# Designing a minibinder for a Corynebacterium DUF4259 protein

The surface this binder covers is mostly helical and rich in aspartate and glutamate, with a pair of arginines and some hydrophobic side chains among the acids. It belongs to a DUF4259 domain-containing protein from Corynebacterium, and the 69-residue binder lays two helices against it.

Target sequence: MSTWDDTVFADENNVDFLVECDELDERDLVRALQDACTVALNHATPGDADHTTGLCAATVAAIWAGAPFTSAEVADDHPLIRSHIGACPDSFQEVALQVLDGHLDATGEDAPDGLETYVEALS

Starting binder: SAEKDLRRVLRWSRIFVVIARDLAEAIEARDPERIAEAADDSERARGFFLEAVREFREHSRERRRRGGN

Co-folded model of the target and the binder:
Amino acid sequence: MSTWDDTVFADENNVDFLVECDELDERDLVRALQDACTVALNHATPGDADHTTGLCAATVAAIWAGAPFTSAEVADDHPLIRSHIGACPDSFQEVALQVLDGHLDATGEDAPDGLETYVEALS
Amino acid sequence: SAEKDLRRVLRWSRIFVVIARDLAEAIEARDPERIAEAADDSERARGFFLEAVREFREHSRERRRRGGN
């Protein structure tokens, strides 16, 4: 029984990305997450590592915007996941919405459990 | 592994390209404050990319030492 956040944060590519982000200060963290979303929208094909990274970054934005999440172990391992809850920057939230909404549209009725909730949190 | 190292290099190079594009757009817009901010962001992103490259080179040398020449 997998929710969206469990699925996206279990992906090996995304575990590696979160490790890379763990050492960034606040300014660099926010920029890296936002730009990973931009890469996914503009330069990646679904299934590519860059698209997968964008899904991860956009999910963090949704959590910051207030989406409920069940990935307590991942959040404990990567404090960035909780570090800006209630304080998602507007430009990051906007690009993250495009990433997740586009993914929701592409998956249609096959959308993973909880993805719509994450899209709604960004809306 | 060498694949993980190269994925890190690729990821940060693509992030750097986004920031370089922002700088180009700020210049086209003739917006000095945006130019200064994007240039500063570019300098920091270049640092993260170069760190990824340095780690790849360092791990490559370690893999060759263990494998011998």
């Amino acid at each position: 029984m997998s929710t969206w956040d469990d699925t996206v944060f279990a992906d090996e590519n995304n575990v590696d990305f979160l490790v890379e982000c763990d050492e960034l200060d606040e300014r660099d963290l926010v920029r890296a997450l936002q730009d990973a979303c931009t890469v996914a929208l503009n330069h990646a094909t679904p299934g590519d590592a860059d698209h997968t990274t964008g899904l991860c970054a956009a999910t963090v934005a949704a959590i910051w915007a207030g989406a409920p999440f069940t990935s307590a172990e991942v959040a404990d391992d990567h404090p960035l996941i909780r570090s800006h809850i209630g304080a998602c920057p507007d430009s990051f939230q906007e690009v993250a919405l495009q990433v997740l909404d586009g993914h929701l549209d592409a998956t249609g009725e096959d959308a993973p459990d909880g993805l719509e909730t994450y899209v709604e949190a960004l809306s | 592994s060498a694949e993980k190292d190269l994925r890190r290099v690729l990821r940060w190079s693509r992030i750097f390209v986004v920031i370089a594009r922002d700088l180009a757009e700020a210049i086209e817009a003739r917006d000095p404050e945006r130019i200064a901010e994007a240039a500063d962001d570019s300098e920091r992103a270049r640092g993260f990319f170069l760190e990824a490259v340095r780690e790849f080179r360092e791990h490559s040398r370690e893999r060759r030492r263990r494998g011998g020449n």

Every structure and outcome here is computed, and none has been confirmed by experiment. Each variant is made from, and compared with, the best design so far, beginning with the starting binder.

1. In the binder's first helix, Arg7 forms a salt bridge with target Asp16, while Trp12 hydrogen-bonds to target Glu20 and rests on Ala32. With tyrosine in place of Arg7 and valine in place of Trp12, is binding tighter or looser? Much looser, by prediction. No reliable bound structure emerges, and the loss could come from either change or both.

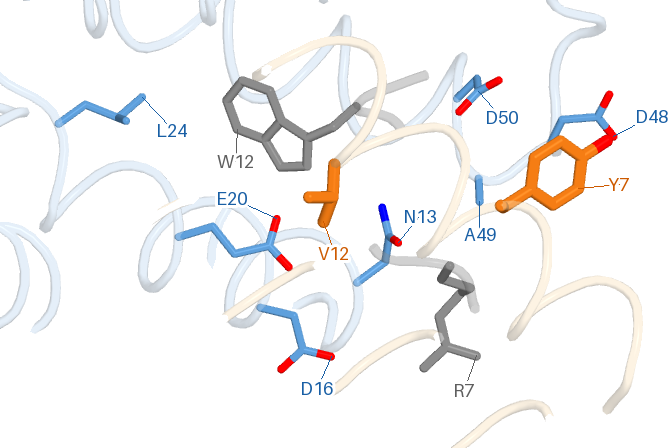
Tyrosine for Arg7 and valine for Trp12 near target Asp16, Glu20 and Leu24, with old side chains gray, new ones orange and target residues blue. The close-ups each come from a single predicted structure, whose polar contacts are dashed; only those that persist from model to model count as bonds in the text.

2. Arg44, in the binder's second helix, pairs with target Asp28 but sits near the target's positive Arg27. Does glutamate in place of Arg44 strengthen binding? No, predicted binding gets far weaker. The binder's placement becomes uncertain, plausibly because attraction to Asp28 turns into repulsion.

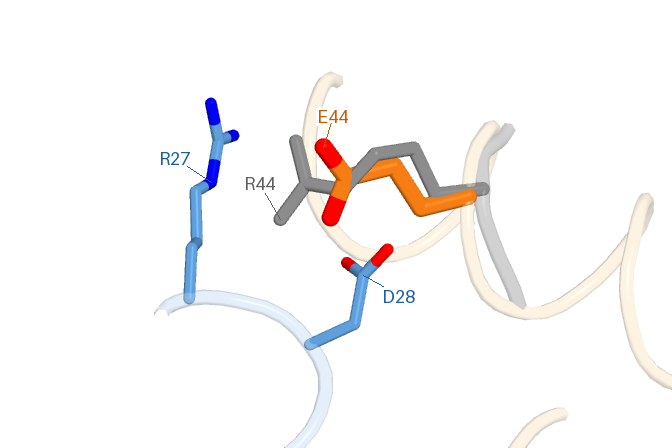
Glutamate for Arg44, overlaid on the earlier pose beside target Arg27 and Asp28.

3. Binder Val18 lies against target Asp35 and Thr38. Would a variant with arginine in place of Val18 beat the best design so far? Probably not; it is expected to fall far short. No convincing complex forms, perhaps because arginine is too long for the space.

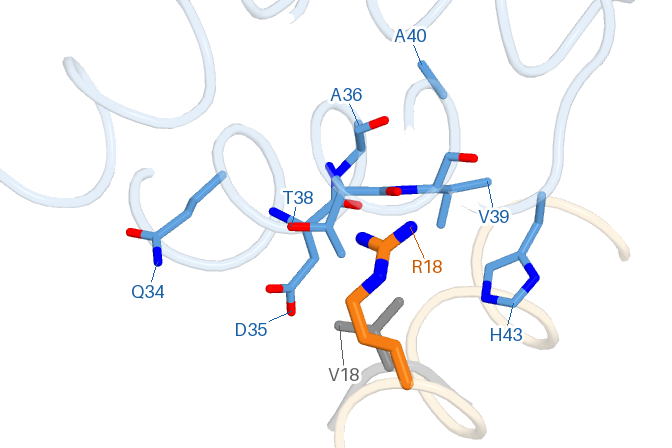
Arginine for Val18, overlaid on the earlier pose near target Asp35, Thr38 and Val39.

4. Binder Arg11 hydrogen-bonds to the target's Asn13 and Thr53, leans on Phe17 and forms a salt bridge with Glu20. What is the impact of asparagine in place of Arg11? Strongly negative for predicted binding. The binder finds no dependable position, and a short, neutral side chain probably cannot span those partners.

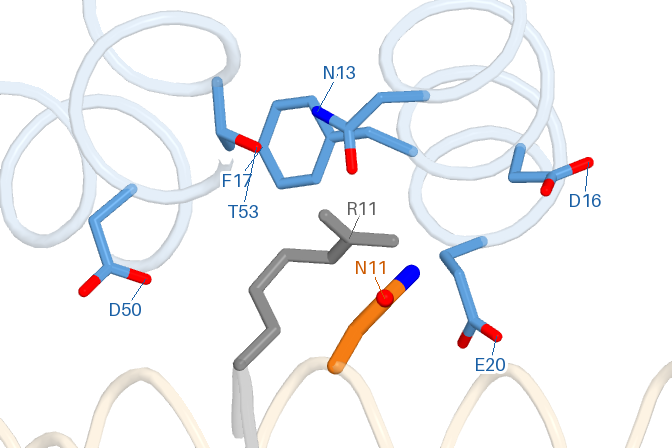
Asparagine for Arg11 among target Asn13, Phe17, Glu20 and Thr53.

5. Binder Asp41 makes salt bridges from the second helix to target Arg27 and Arg31. What should we expect from arginine in place of Asp41? Weaker predicted binding. The new arginine pairs with target Asp35 but also presses against Arg31, which loses its contact with binder Ile19. The lost bridges and the repulsion seem to outweigh the gains.

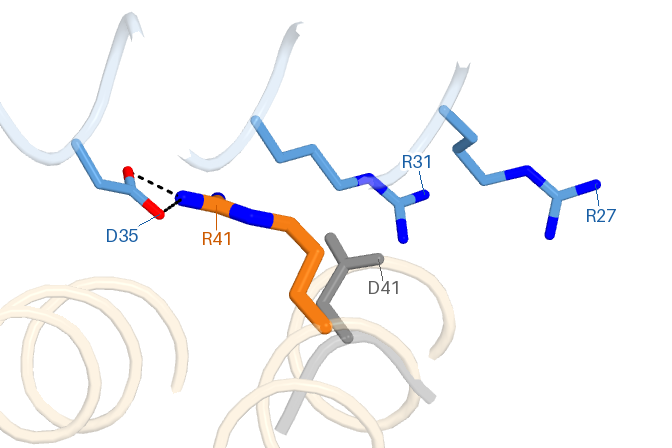
Arginine for Asp41 with target Arg27, Arg31 and Asp35.

6. Next door, binder Asp40 rests against target Arg27 and pairs with its charge. How does valine in place of Asp40 look? Very poor, as modelled binding deteriorates sharply. There is no trustworthy structure to inspect, but a short, nonpolar branch may offer the arginine too little.

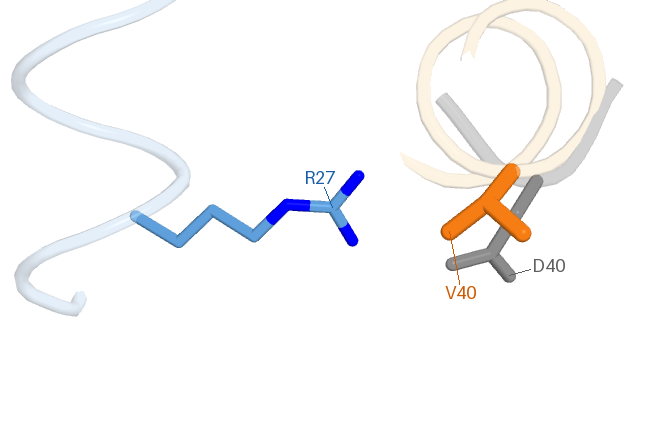
Valine for Asp40 beside target Arg27.

7. Binder Arg14 touches target Val39 and forms a salt bridge with Asp50, while binder Ile15 sits against target Asp35. Do lysine in place of Arg14 and valine in place of Ile15 make a tighter or a looser binder? A looser one, in the prediction. Both changes are conservative, yet the bound arrangement becomes uncertain, and this variant cannot separate their effects.

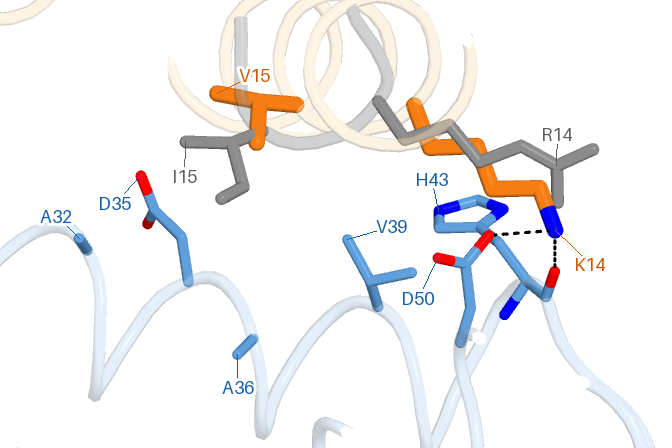
Lysine for Arg14 and valine for Ile15 near target Asp35, Val39 and Asp50.

8. Does asparagine in place of Asp41, the binder's partner for target Arg27 and Arg31, strengthen binding? No, computed binding gets weaker. The amide only grazes Arg31, and binder Val18 shifts toward target Val39 and His43. Since neutral and positive replacements both lose ground, the negative charge probably matters here.

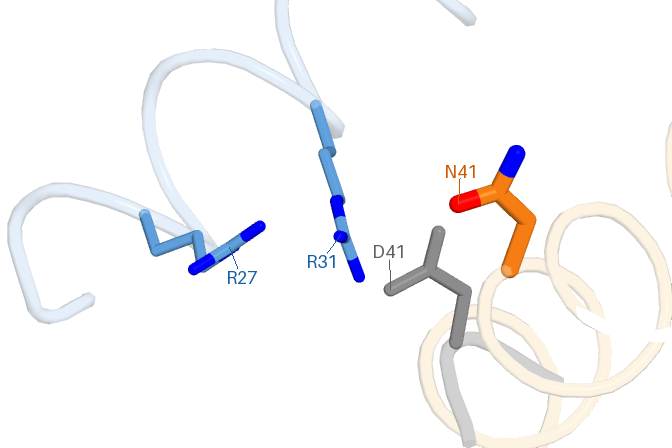
Asparagine for Asp41 with target Arg27 and Arg31.

9. Binder Asp22 pairs with target Arg31 but lies near the target's negative Asp35. If built, would a variant with phenylalanine in place of Asp22 come out ahead? Probably not; the two are predicted to be about even. The ring settles on target Thr38 and Asn42, which may offset the lost salt bridge. The starting binder stays the best design so far.

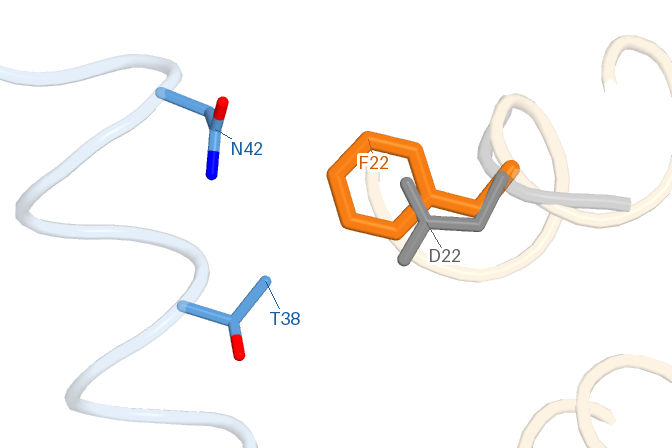
Phenylalanine for Asp22 near target Thr38 and Asn42, with the old binder overlaid on the new pose.

10. Val17, in the binder's first helix, has no consistent contact with the target. What is the impact of glutamine in place of Val17? Strongly positive for predicted binding. Glutamine has no lasting target partner either, so the contacts do not explain the gain. This variant becomes the best design so far.

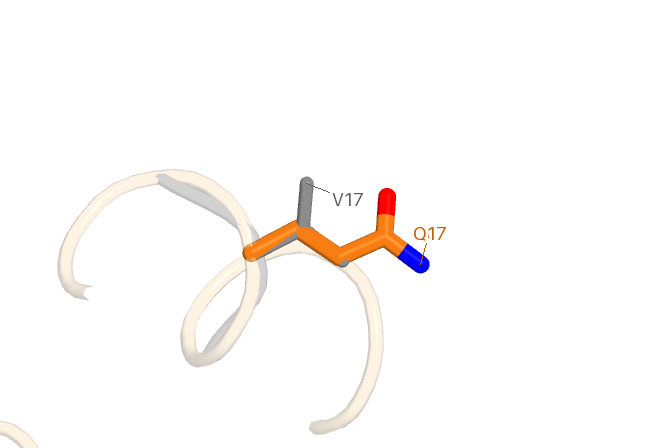
Glutamine for Val17, with no target residue close enough to draw.

11. With Gln17 in the binder, Asp22 still pairs with target Arg31. What should we expect from tyrosine in place of Asp22? Greatly impaired binding, by prediction. Tyrosine gives up the salt bridge and finds no stable contact in return, which may be why it fares worse than phenylalanine did, although the two start from different designs.

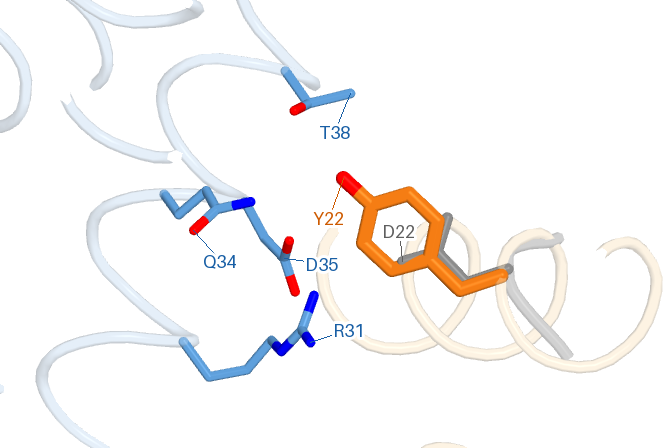
Tyrosine for Asp22 near target Arg31, Asp35 and Thr38.

12. Binder Asp40 pairs with target Arg27, and binder Phe48 covers target Leu24 and Asp28. How do tyrosine in place of Asp40 and valine in place of Phe48 look? Promising: predicted binding improves, and both are carried forward. Tyr40 lies against Arg27, Val48 just brushes Leu24, and binder Trp12 gains contact with target Phe17. An aromatic ring can be a good partner for arginine, but neither change can take the credit alone.

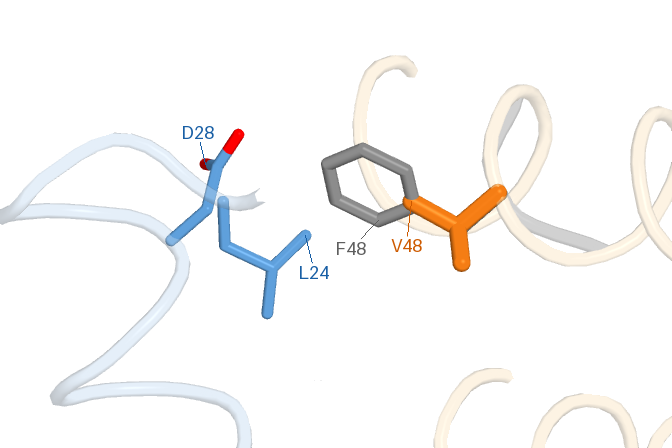
Valine for Phe48 beside target Leu24 and Asp28.

13. Binder Arg14 still reaches target Val39 and Asp50. Is binding tighter or looser with isoleucine in place of Arg14? Far looser, as modelled. Isoleucine keeps the Val39 contact but cannot pair with Asp50, suggesting that packing alone is not enough here.

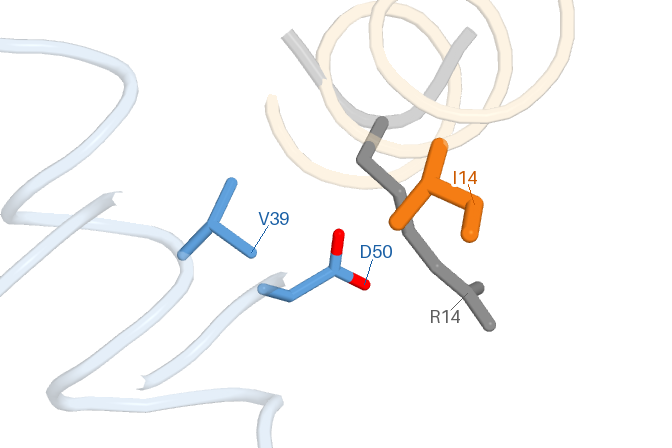
Isoleucine for Arg14 with target Val39 and Asp50.

14. Binder Tyr40 now rests on target Arg27. Does glutamine in place of Tyr40 strengthen binding? No, it is predicted to weaken it. Glutamine hardly reaches the arginine. Together with the valine result at this position, that suggests Arg27 prefers a broad ring or a negative charge.

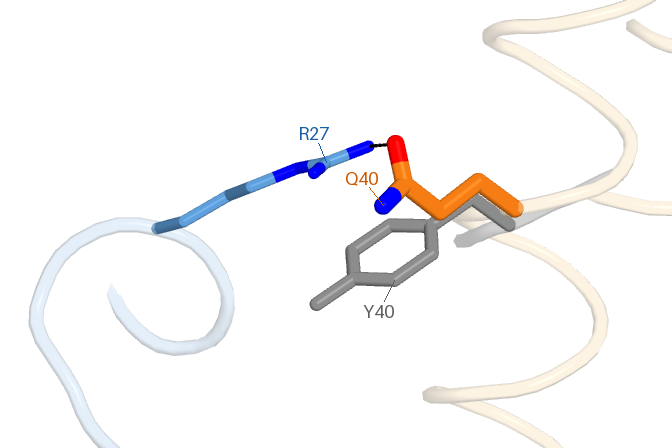
Glutamine for Tyr40 beside target Arg27.

15. Binder Arg7 pairs with target Asp16 and touches Ala49, while binder Arg8 lies against target Glu20. Would lysine in place of Arg7 and asparagine in place of Arg8 beat the best design so far? Probably not; predicted binding falls far short. Lys7 has no regular partner, and although Asn8 still touches Glu20, binder Arg11 and Trp12 lose their polar bonds to that acid. Disturbing this network may account for the drop.

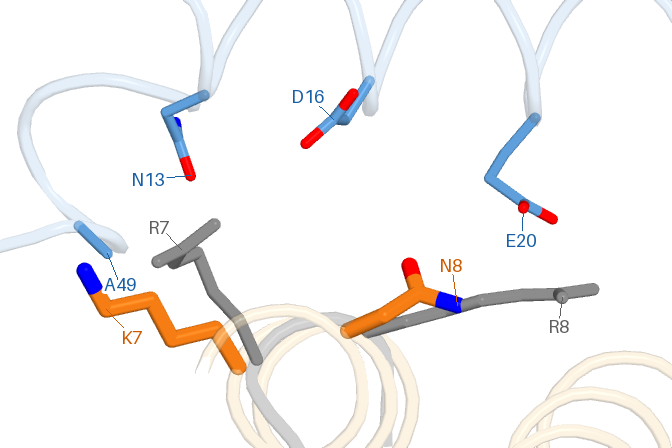
Lysine for Arg7 and asparagine for Arg8 near target Asp16, Glu20 and Ala49.

16. Near the start of the binder's first helix, Lys4 forms a salt bridge with target Asp16. What is the impact of alanine in place of Lys4? Negligible for predicted binding. The contact disappears, but binder Arg7 also pairs with Asp16 and may be enough by itself. The change is not kept.

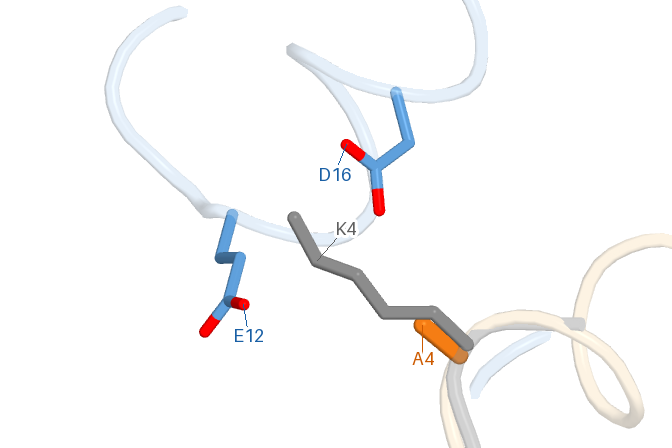
Alanine for Lys4 near target Glu12 and Asp16.

17. Binder Arg11 still links target Asn13, Phe17, Glu20 and Thr53. What should we expect from phenylalanine in place of Arg11? Much weaker computed binding. The binder adopts a different pose, with the ring against target Phe17 and Ala32. As with asparagine, the likely cost is the loss of arginine's charge and long-reaching hydrogen bonds.

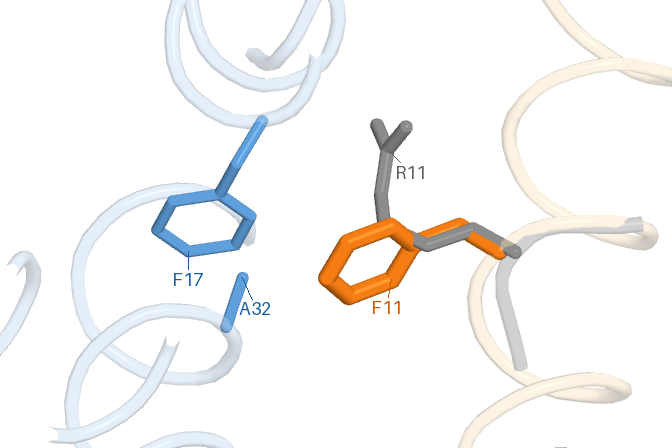
Phenylalanine for Arg11 near target Phe17 and Ala32, with the old binder overlaid on the new pose.

18. Ile19, in the binder's first helix, leans on target Arg31. How does glutamate in place of Ile19 look? Promising, with improved binding predicted. Glutamate forms a salt bridge with Arg31, which apparently outweighs lying against the like charge of target Asp35, and binder Ile15 regains its contact with Asp35. This becomes the best design so far.

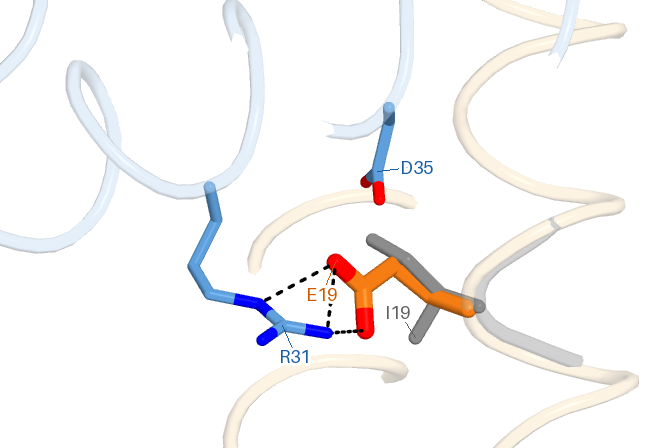
Glutamate for Ile19 with target Arg31 and Asp35.

19. Binder Arg14 touches target Val39 and pairs with Asp50. Does lysine in place of Arg14, on its own, make binding tighter or looser? Neither; predicted affinity is about the same, and arginine stays. Lysine keeps both partners, so positive charge seems to be what counts. This hints that valine at position 15 hurt variant 7, though the surrounding design has since changed.

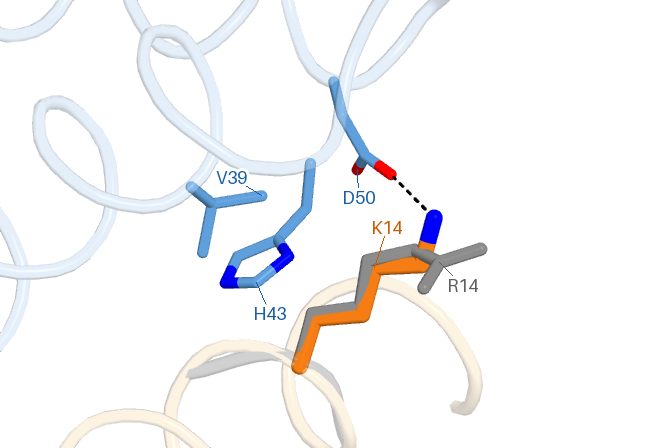
Lysine for Arg14 near target Val39, His43 and Asp50.

The best design overall is variant 18, which differs from the start by Gln17, Glu19, Tyr40 and Val48. It is predicted to bind far better than the starting binder, and its interface is modelled with confidence.

Final binder: SAEKDLRRVLRWSRIFQVEARDLAEAIEARDPERIAEAAYDSERARGVFLEAVREFREHSRERRRRGGN

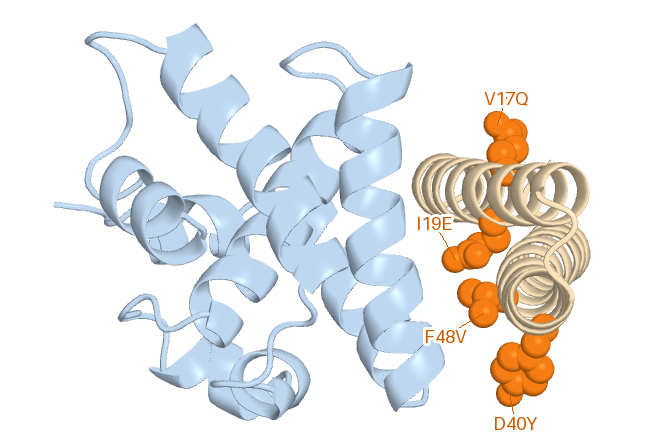
The whole final complex, with the target pale blue, the binder pale orange and the side chains that differ from the start as orange spheres.

What does this target want from a binder? Along the early part of the first helix, the predictions favor positive side chains facing the target's acids. Position 11 needs arginine's reach to target Asn13, Phe17, Glu20 and Thr53, and position 14 takes arginine or lysine for target Asp50. Binder Arg7, Arg8 and Trp12 also look worth keeping, although they were changed only in pairs. In the final model, the tryptophan lies against target Phe17, Cys21, Leu24 and Ala32 and hydrogen-bonds to Glu20. Binder Lys4 appears dispensable.

Around target Arg27 and Arg31, the preferred charge reverses. The predictions favor acids at binder positions 19, 22 and 41, and tyrosine or aspartate at 40, with the tyrosine's gain seen alongside Val48. Nearby, binder Arg44 supplies a positive partner for target Asp25 and Asp28. Glutamine at binder position 17 is strongly favored despite having no steady partner on the target.

The changes to avoid in the binder, by these predictions, are reversing the charge at 41 or 44, removing it at 11, 14 or 41, putting valine or glutamine at 40, and replacing the compact Val18 with arginine. A ring at 22 at best breaks even.